Client: How does a binder grip a site where acidic side chains and exposed backbone lie among tryptophans, prolines and other nonpolar groups? That is the problem posed by my target, an endonuclease III domain-containing protein from Pseudomonadota.

The target sequence is: MKPFLGRSKKSPVRPVKRVRITQPSPTEKPTFPRLYSALRDHYGQQDWWPGDSPFEVMVGAILTQNTAWSNVEKALANLVAADVLSLTHMLRLPEPDLAALIRPAGYFNLKARRLQNLCRWLHNCGGVMALSSWETGRLRDALLGVNGVGMETADDILLYALDRDVFVVDSYTRRFFARIGIIDGGDAYDSLRATVERELGGGARVFAQFHALIIAHGKALCRKKPLCDTCPLRSICAFVRASA

My starting 72-residue minibinder is: GPTAAEVLRPIQAELRELRAMRAAGRDPPLWRRRARRLLRWARRAEERYPEAPDALNFYHMQHYLRWKLRSR

A model of the two together, with the target as the first chain:
């Protein structure tokens, strides 16, 4: 149950400023709740890729760095088959052996090191169970201190592994928000994240759905070369208006 | 009654078996029936043990099972 489609070719000749009958009204502006509702109405409820445990989701967050999801699934399958998808087993696994198992995810020597860094940090914290008592801000700062964990990966872990009320901003998010006209494209990561959290509300489960819906939309319709003709948001989209 | 850990252990064991069964491509209709039953079990366990960190494990198992039941 997934994504969205269209026909737009860029580089239009813009023959006239007259806007057809589909010009949005002057009072009609995109808001995060409106975008969420429209995407959810079009794509349906998303079941974001999970692990069967917080730890599997944490491992997946490292593996998905610069990698297609289908390749992450292959790497996870190898780890499951080898019975090393647990904190204690992964921490004990020699780094070259870990790299071999996650080879499908690419950058596997670097990612093996990053996974070991994450495992050592998590072990020193007392495991996933011990993190439940941490305040989200403190936990985020600690995750950002782990070598190989940047803001996007940290927020993926907070949201998807640990069910914390944190939004994730990725390249799909920035492209969609800039095109739709809800941001001007220059906002710092933390500023944009905080704005979505405040204005959308609804907590972790809503944030996960919105993030997943944005990705589904970015893969289906709002692609690098966007397919705007069938986009459910074309009536309020600044990119469509500028391209007419 | 039982602790969250005592409830979690048999649920994890069943999930491990289902993952192995799916990886082998064995008996998809049986897999789906057992997966739906396990999903209900994990949901009830989360209701009974709603506090973190116990709830996180039950939550993730439900999410994984829903994903696999709908995937493809």
């Amino acid at each position: 149950m997934k994504p969205f489609l269209g026909r737009s070719k860029k580089s239009p000749v813009r023959p006239v400023k007259r806007v057809r009958i589909t010009q949005p009204s002057p009072t009609e502006k995109p808001t995060f709740p409106r975008l969420y509702s429209a995407l959810r109405d079009h794509y349906g409820q998303q079941d974001w890729w999970p692990g069967d445990s917080p730890f599997e989701v944490m491992v997946g967050a490292i593996l998905t760095q610069n990698t297609a999801w289908s390749n992450v699934e292959k790497a996870l399958a190898n780890l499951v088959a080898a019975d090393v998808l647990s904190l204690t087993h992964m921490l004990r696994l020699p780094e070259p052996d870990l790299a071999a198992l996650i080879r499908p995810a690419g950058y596997f020597n670097l990612k093996a090191r990053r996974l070991q860094n994450l495992c050592r940090w998590l072990h020193n914290c007392g495991g996933v169970m011990a993190l439940s008592s941490w305040e989200t801000g403190r936990l985020r700062d600690a995750l950002l201190g782990v070598n190989g964990v940047g803001m996007e990966t940290a927020d993926d872990i907070l949201l998807y592994a640990l069910d914390r009320d944190v939004f994730v901003v990725d390249s799909y998010t920035r492209r969609f928000f800039a095109r739709i006209g809800i941001i001007d494209g220059g906002d710092a990561y933390d500023s944009l994240r905080a704005t979505v959290e405040r204005e959308l509300g609804g907590g972790a489960r809503v944030f996960a759905q919105f993030h997943a819906l944005i990705i589904a939309h970015g893969k289906a319709l709002c692609r690098k070369k966007p397919l705007c003709d069938t986009c459910p948001l074309r009536s309020i989209c600044a990119f469509v208006r500028a391209s007419a | 009654g039982p602790t969250a850990a005592e409830v979690l252990r048999p649920i994890q064991a069943e999930l491990r078996e289902l993952r192995a069964m799916r990886a082998a491509g064995r008996d998809p209709p049986l897999w789906r029936r057992r997966a739906r039953r396990l999903l209900r079990w994990a949901r009830r366990a989360e209701e009974r043990y709603p506090e973190a960190p116990d709830a996180l494990n039950f939550y993730h198992m439900q999410h994984y099972l829903r994903w696999k039941l709908r995937s493809r």

Consultant: It has to cover nonpolar surface while compensating polar groups for the water they lose. Your binder lays its third helix across the target's loop from D47 to S53 and the neighbouring helices, while its first helix reaches target D52 and E56. All the structures and binding effects I describe are computed predictions, not laboratory measurements.

Client: Take binder H60→G as the first step. Does it bind more or less avidly?

Consultant: Far less avidly, the prediction says. In the third helix, H60 nestles against target D52, S53, P54, V57 and A161, and hydrogen-bonds to the backbone of Y160 and A161. Glycine has no side chain to do either job, and no reliable binding arrangement emerges.

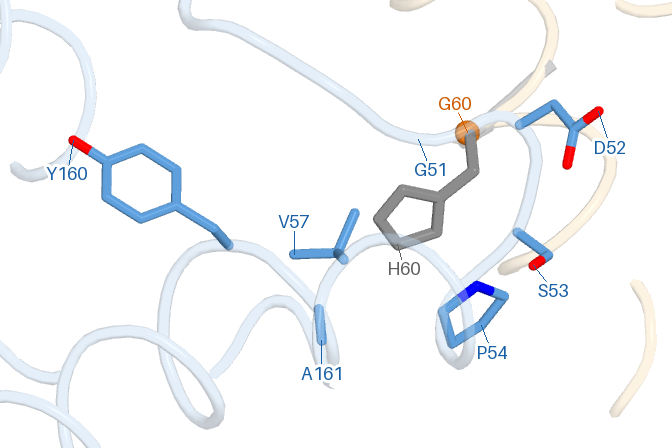
H60→G overlaid on the earlier pose, with the old side chain gray, the new residue orange and target residues, including D52, P54 and A161, blue. Only one of the repeated predictions is pictured each time, with dashes for its possible hydrogen bonds; only those that persist from model to model count as bonds in the text.

Client: If we make H60→I, do we lose affinity?

Consultant: Yes, predicted affinity falls steeply, and the binder cannot be placed with confidence. Isoleucine offers bulk, but its branched hydrocarbon probably cannot replace a flat ring that forms hydrogen bonds.

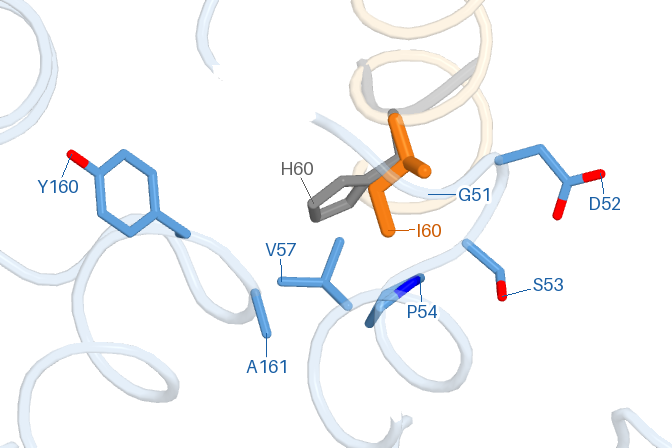
H60→I overlaid on the earlier pose, near target P54, Y160 and A161.

Client: Is W67→M harmful or helpful to the complex?

Consultant: Helpful, as modelled, so this variant becomes the running best. Farther along the third helix, methionine touches target D47, W48 and P50, just as tryptophan does. The contacts alone do not explain the gain.

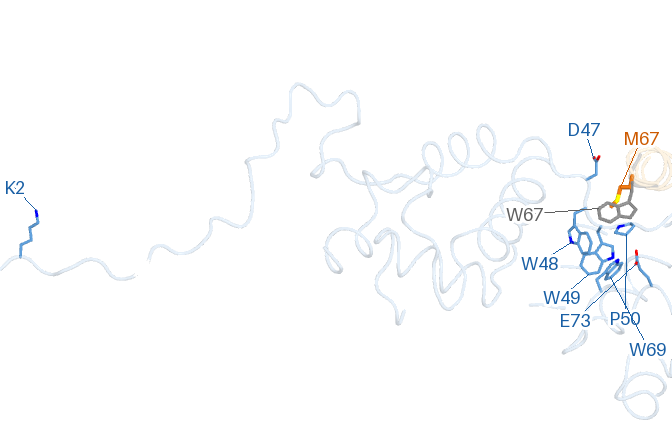
W67→M beside target D47, W48 and P50.

Client: After R70→T, is binding stronger or weaker?

Consultant: Apparently neither; predicted binding is about the same. Near the binder's end, R70 forms a salt bridge with target D47, whereas threonine makes no lasting contact. That bridge seems dispensable, perhaps because water competes for it. With nothing gained, the running best keeps R70.

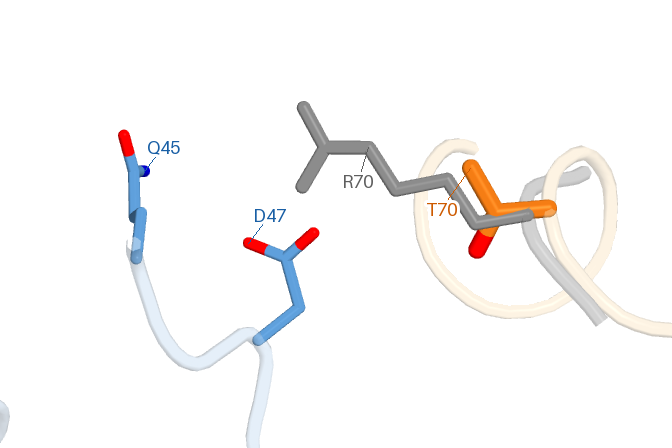
R70→T near target Q45 and D47.

Client: Does H63→L cost us affinity?

Consultant: Yes, a great deal in the prediction. H63, in the third helix, rests against target D47 and W48 and hydrogen-bonds to the backbone of W48 and W49. Leucine's side chain cannot make those bonds, which may be why no convincing complex forms.

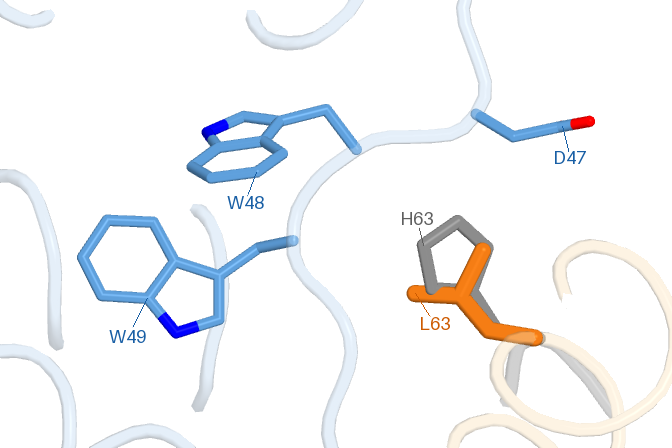
H63→L overlaid on the earlier pose, beside target D47, W48 and W49.

Client: Does H63→K help or harm the complex?

Consultant: It is predicted to help, and K63 joins M67 in the running best. Lysine preserves histidine's contacts, including both backbone hydrogen bonds, and also lies against target W49. Elsewhere, binder E46 gains a salt bridge to target R205. A flexible, positive hydrogen-bond donor plausibly suits this acidic loop.

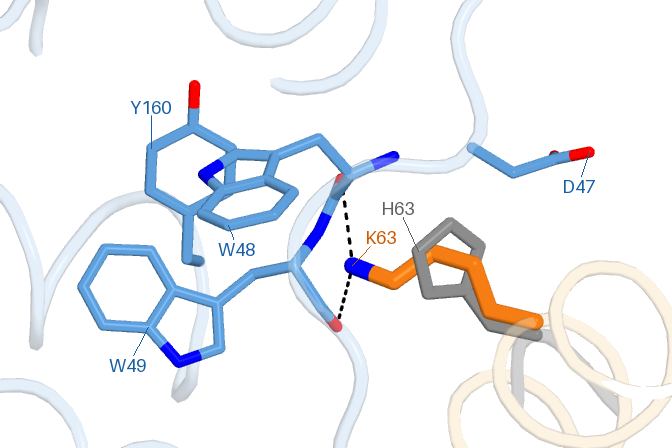
H63→K with target D47, W48, W49 and Y160.

Client: With R19→K, does the binder hold on more or less avidly?

Consultant: Much less avidly, as computed. From the first helix, R19 forms salt bridges with both target D52 and E56; lysine keeps only the one to D52. Binder K63 also loses its bond to target W48 and its packing against W49, and binder M67 leaves target D47. Arginine's broad charged tip probably spans the two acids as lysine cannot.

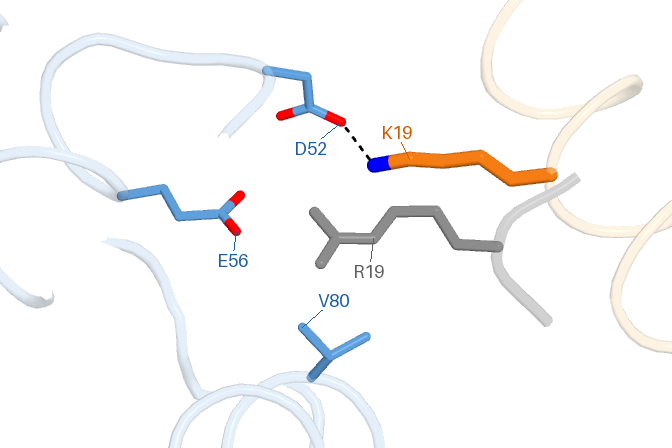
R19→K facing target D52, E56 and V80.

Client: If the next step is M61→I, do we lose affinity?

Consultant: Yes, expected affinity falls. Either residue at this third-helix position only grazes target D52, so the contacts offer no explanation. Isoleucine branches close to the backbone and may suit the helix less well, but that is conjecture.

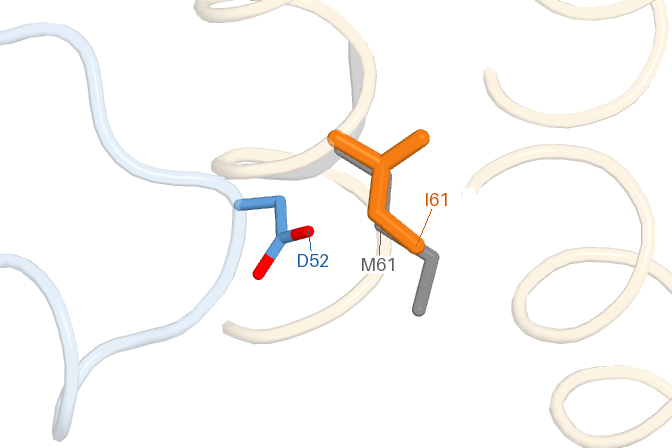
M61→I near target D52.

Client: Is R19→Y good or bad for the complex?

Consultant: Very bad, by the prediction, which leaves the binder's placement uncertain. Tyrosine is large and can donate a hydrogen bond, but it is neutral and cannot reproduce arginine's salt bridges to target D52 and E56.

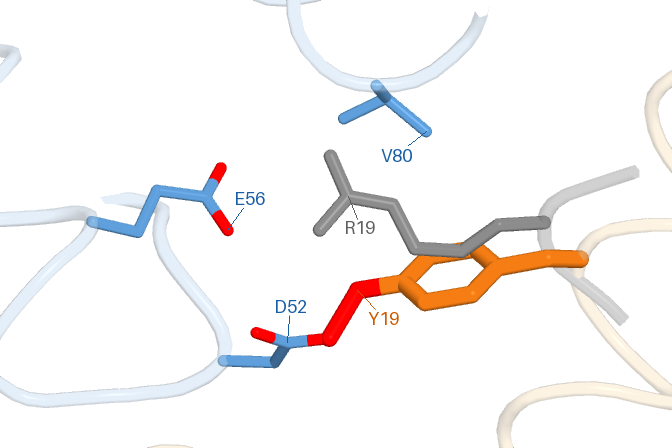
R19→Y with target D52, E56 and V80.

Client: Now that the binder carries K63 and M67, does H60→I make it bind more or less avidly?

Consultant: Far less avidly in this prediction too. Histidine here still fits against target D52, S53, P54, V57 and A161, bonding to the backbone of A161. Isoleucine yields no dependable complex, so the other mutations do not appear to compensate.

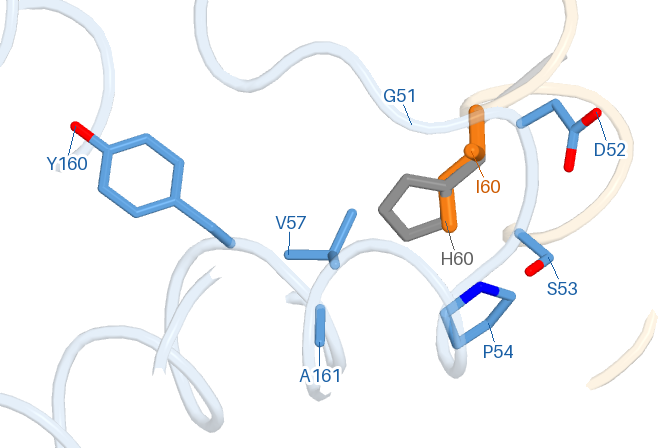
H60→I superimposed on the earlier pose, among target S53, V57 and A161.

Client: If we make M67→W, do we give up affinity?

Consultant: No, we gain predicted affinity, and W67 returns to the running best. In the K63 design, methionine touches only target D47 and P50, while tryptophan's broad ring also reaches W48. The preference runs the other way alongside H63, which suggests that these two binder positions, a helical turn apart, influence each other.

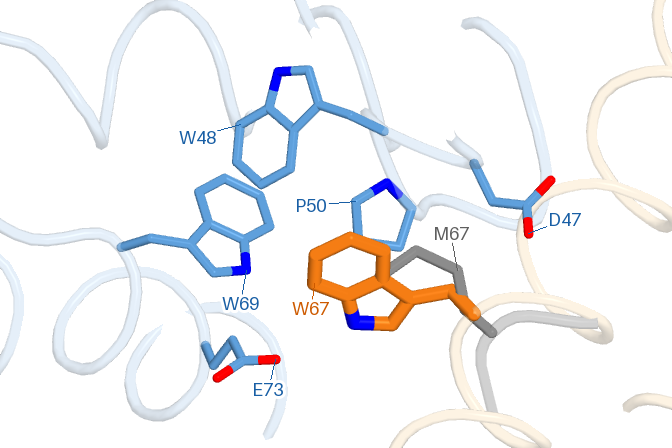
M67→W beside target D47, W48 and P50.

Client: Is Y64→K harmful or helpful?

Consultant: Very harmful, as modelled. Y64, in the third helix, lies over target G51 and D52. Lysine touches P50 and G51 and forms salt bridges with target D52 and E56, but binder H60 loses its contact with D52. The ring may supply a fit that extra charge cannot, especially where binder R19 already pairs with those acids.

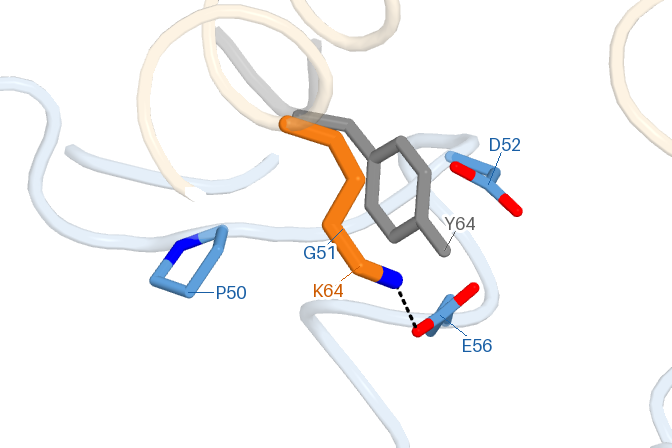
Y64→K among target P50, G51, D52 and E56.

Client: After R19→L, is binding tighter or looser?

Consultant: It is expected to be far looser, with no trustworthy bound arrangement. Leucine is short and uncharged, so it cannot take over the salt bridges to target D52 and E56. Taken with lysine and tyrosine, it suggests that both charge and shape matter here.

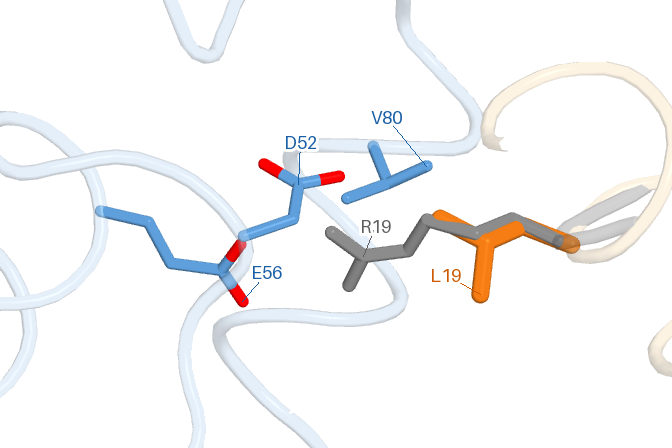
R19→L overlaid on the earlier pose, near target D52, E56 and V80.

Client: With K63 and W67 in place, does H60→G lose affinity?

Consultant: Yes, computed affinity drops sharply, and the binder again finds no clear seat. Glycine removes the ring that fits between target P54, V57 and A161, along with its hydrogen bond to A161.

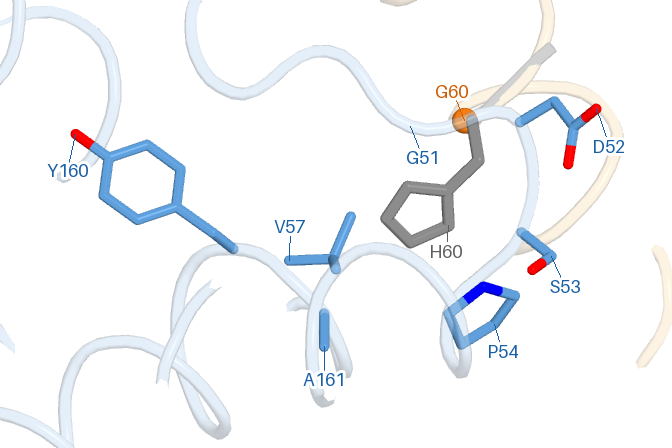
H60→G superimposed on the earlier pose, near target P54, V57 and A161.

Client: And does H60→V help or harm the complex?

Consultant: The predicted harm is large. Of histidine's target partners, valine keeps only P54, and the binder shifts. Binder E46 loses its bridge to target R205, binder P53 leaves target S132, and binder K63 loses its bond to target W48. Histidine therefore seems to position the wider interface.

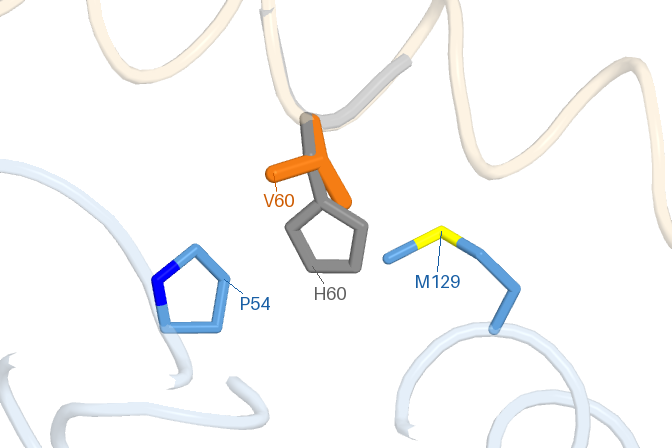
H60→V with the old binder overlaid on the new pose, near target P54 and M129.

Client: After L56→E, does the binder bind more or less avidly?

Consultant: Far less avidly, the prediction indicates. Early in the third helix, L56 sits against the target's nonpolar P54 and L162. Glutamate gives up that packing and brings negative charge close to target D163, probably causing repulsion. Binder H60 also loses touch with target V57. Binder W67 gains a hydrogen bond and K68 a salt bridge, both to target E73, but these do not make up the difference.

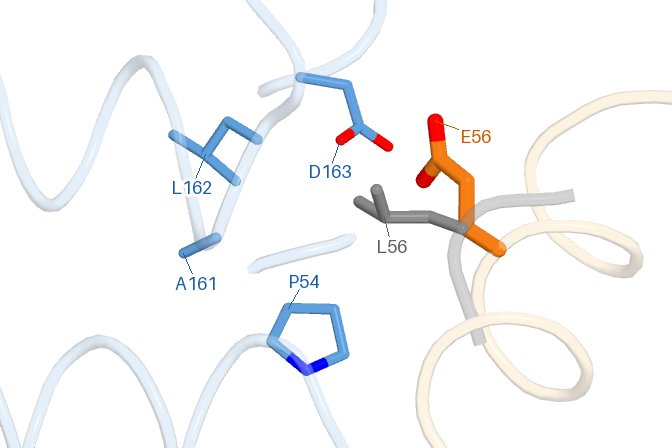
L56→E near target P54, A161, L162 and D163.

Client: Which design comes out best overall?

Consultant: The one that differs from the start only by H63→K, since position 67 ends as tryptophan again. It is predicted to bind far better than the start, and its interface is modelled with confidence.

Its sequence is: GPTAAEVLRPIQAELRELRAMRAAGRDPPLWRRRARRLLRWARRAEERYPEAPDALNFYHMQKYLRWKLRSR

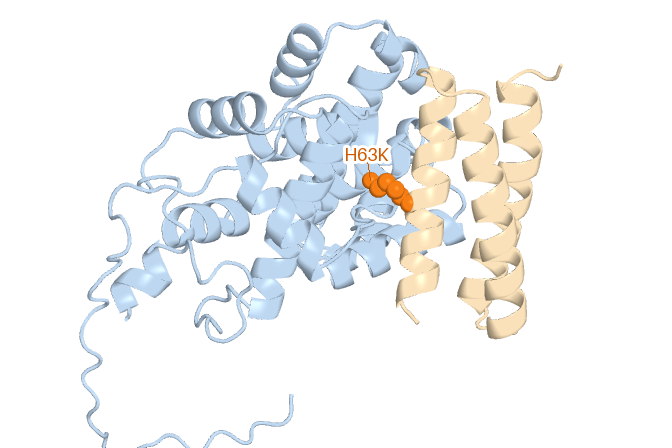
The whole final complex, with the target pale blue, the binder pale orange and the side chain changed by H63→K as orange spheres.

Client: So what does this target want from a binder?

Consultant: The predictions favor histidine at binder position 60, fitted against the target around P54 and bonded to the backbone of A161, and arginine at 19, bridging target D52 and E56. At 63 they favor a hydrogen-bond donor for the target's backbone at W48, with lysine ahead of histidine. Around these they prefer packing side chains: leucine at 56, tyrosine at 64 and, when K63 is present, tryptophan at 67. Methionine is preferred to isoleucine at 61, while 70 tolerates threonine.

They disfavor glycine or branched hydrocarbons at 60, leucine at 63, an acid at 56, and even the conservative lysine at 19. Although the site is acidic, lysine at 64 shows that additional salt bridges need not improve predicted binding. Positive charge is favored where it also preserves the surrounding fit.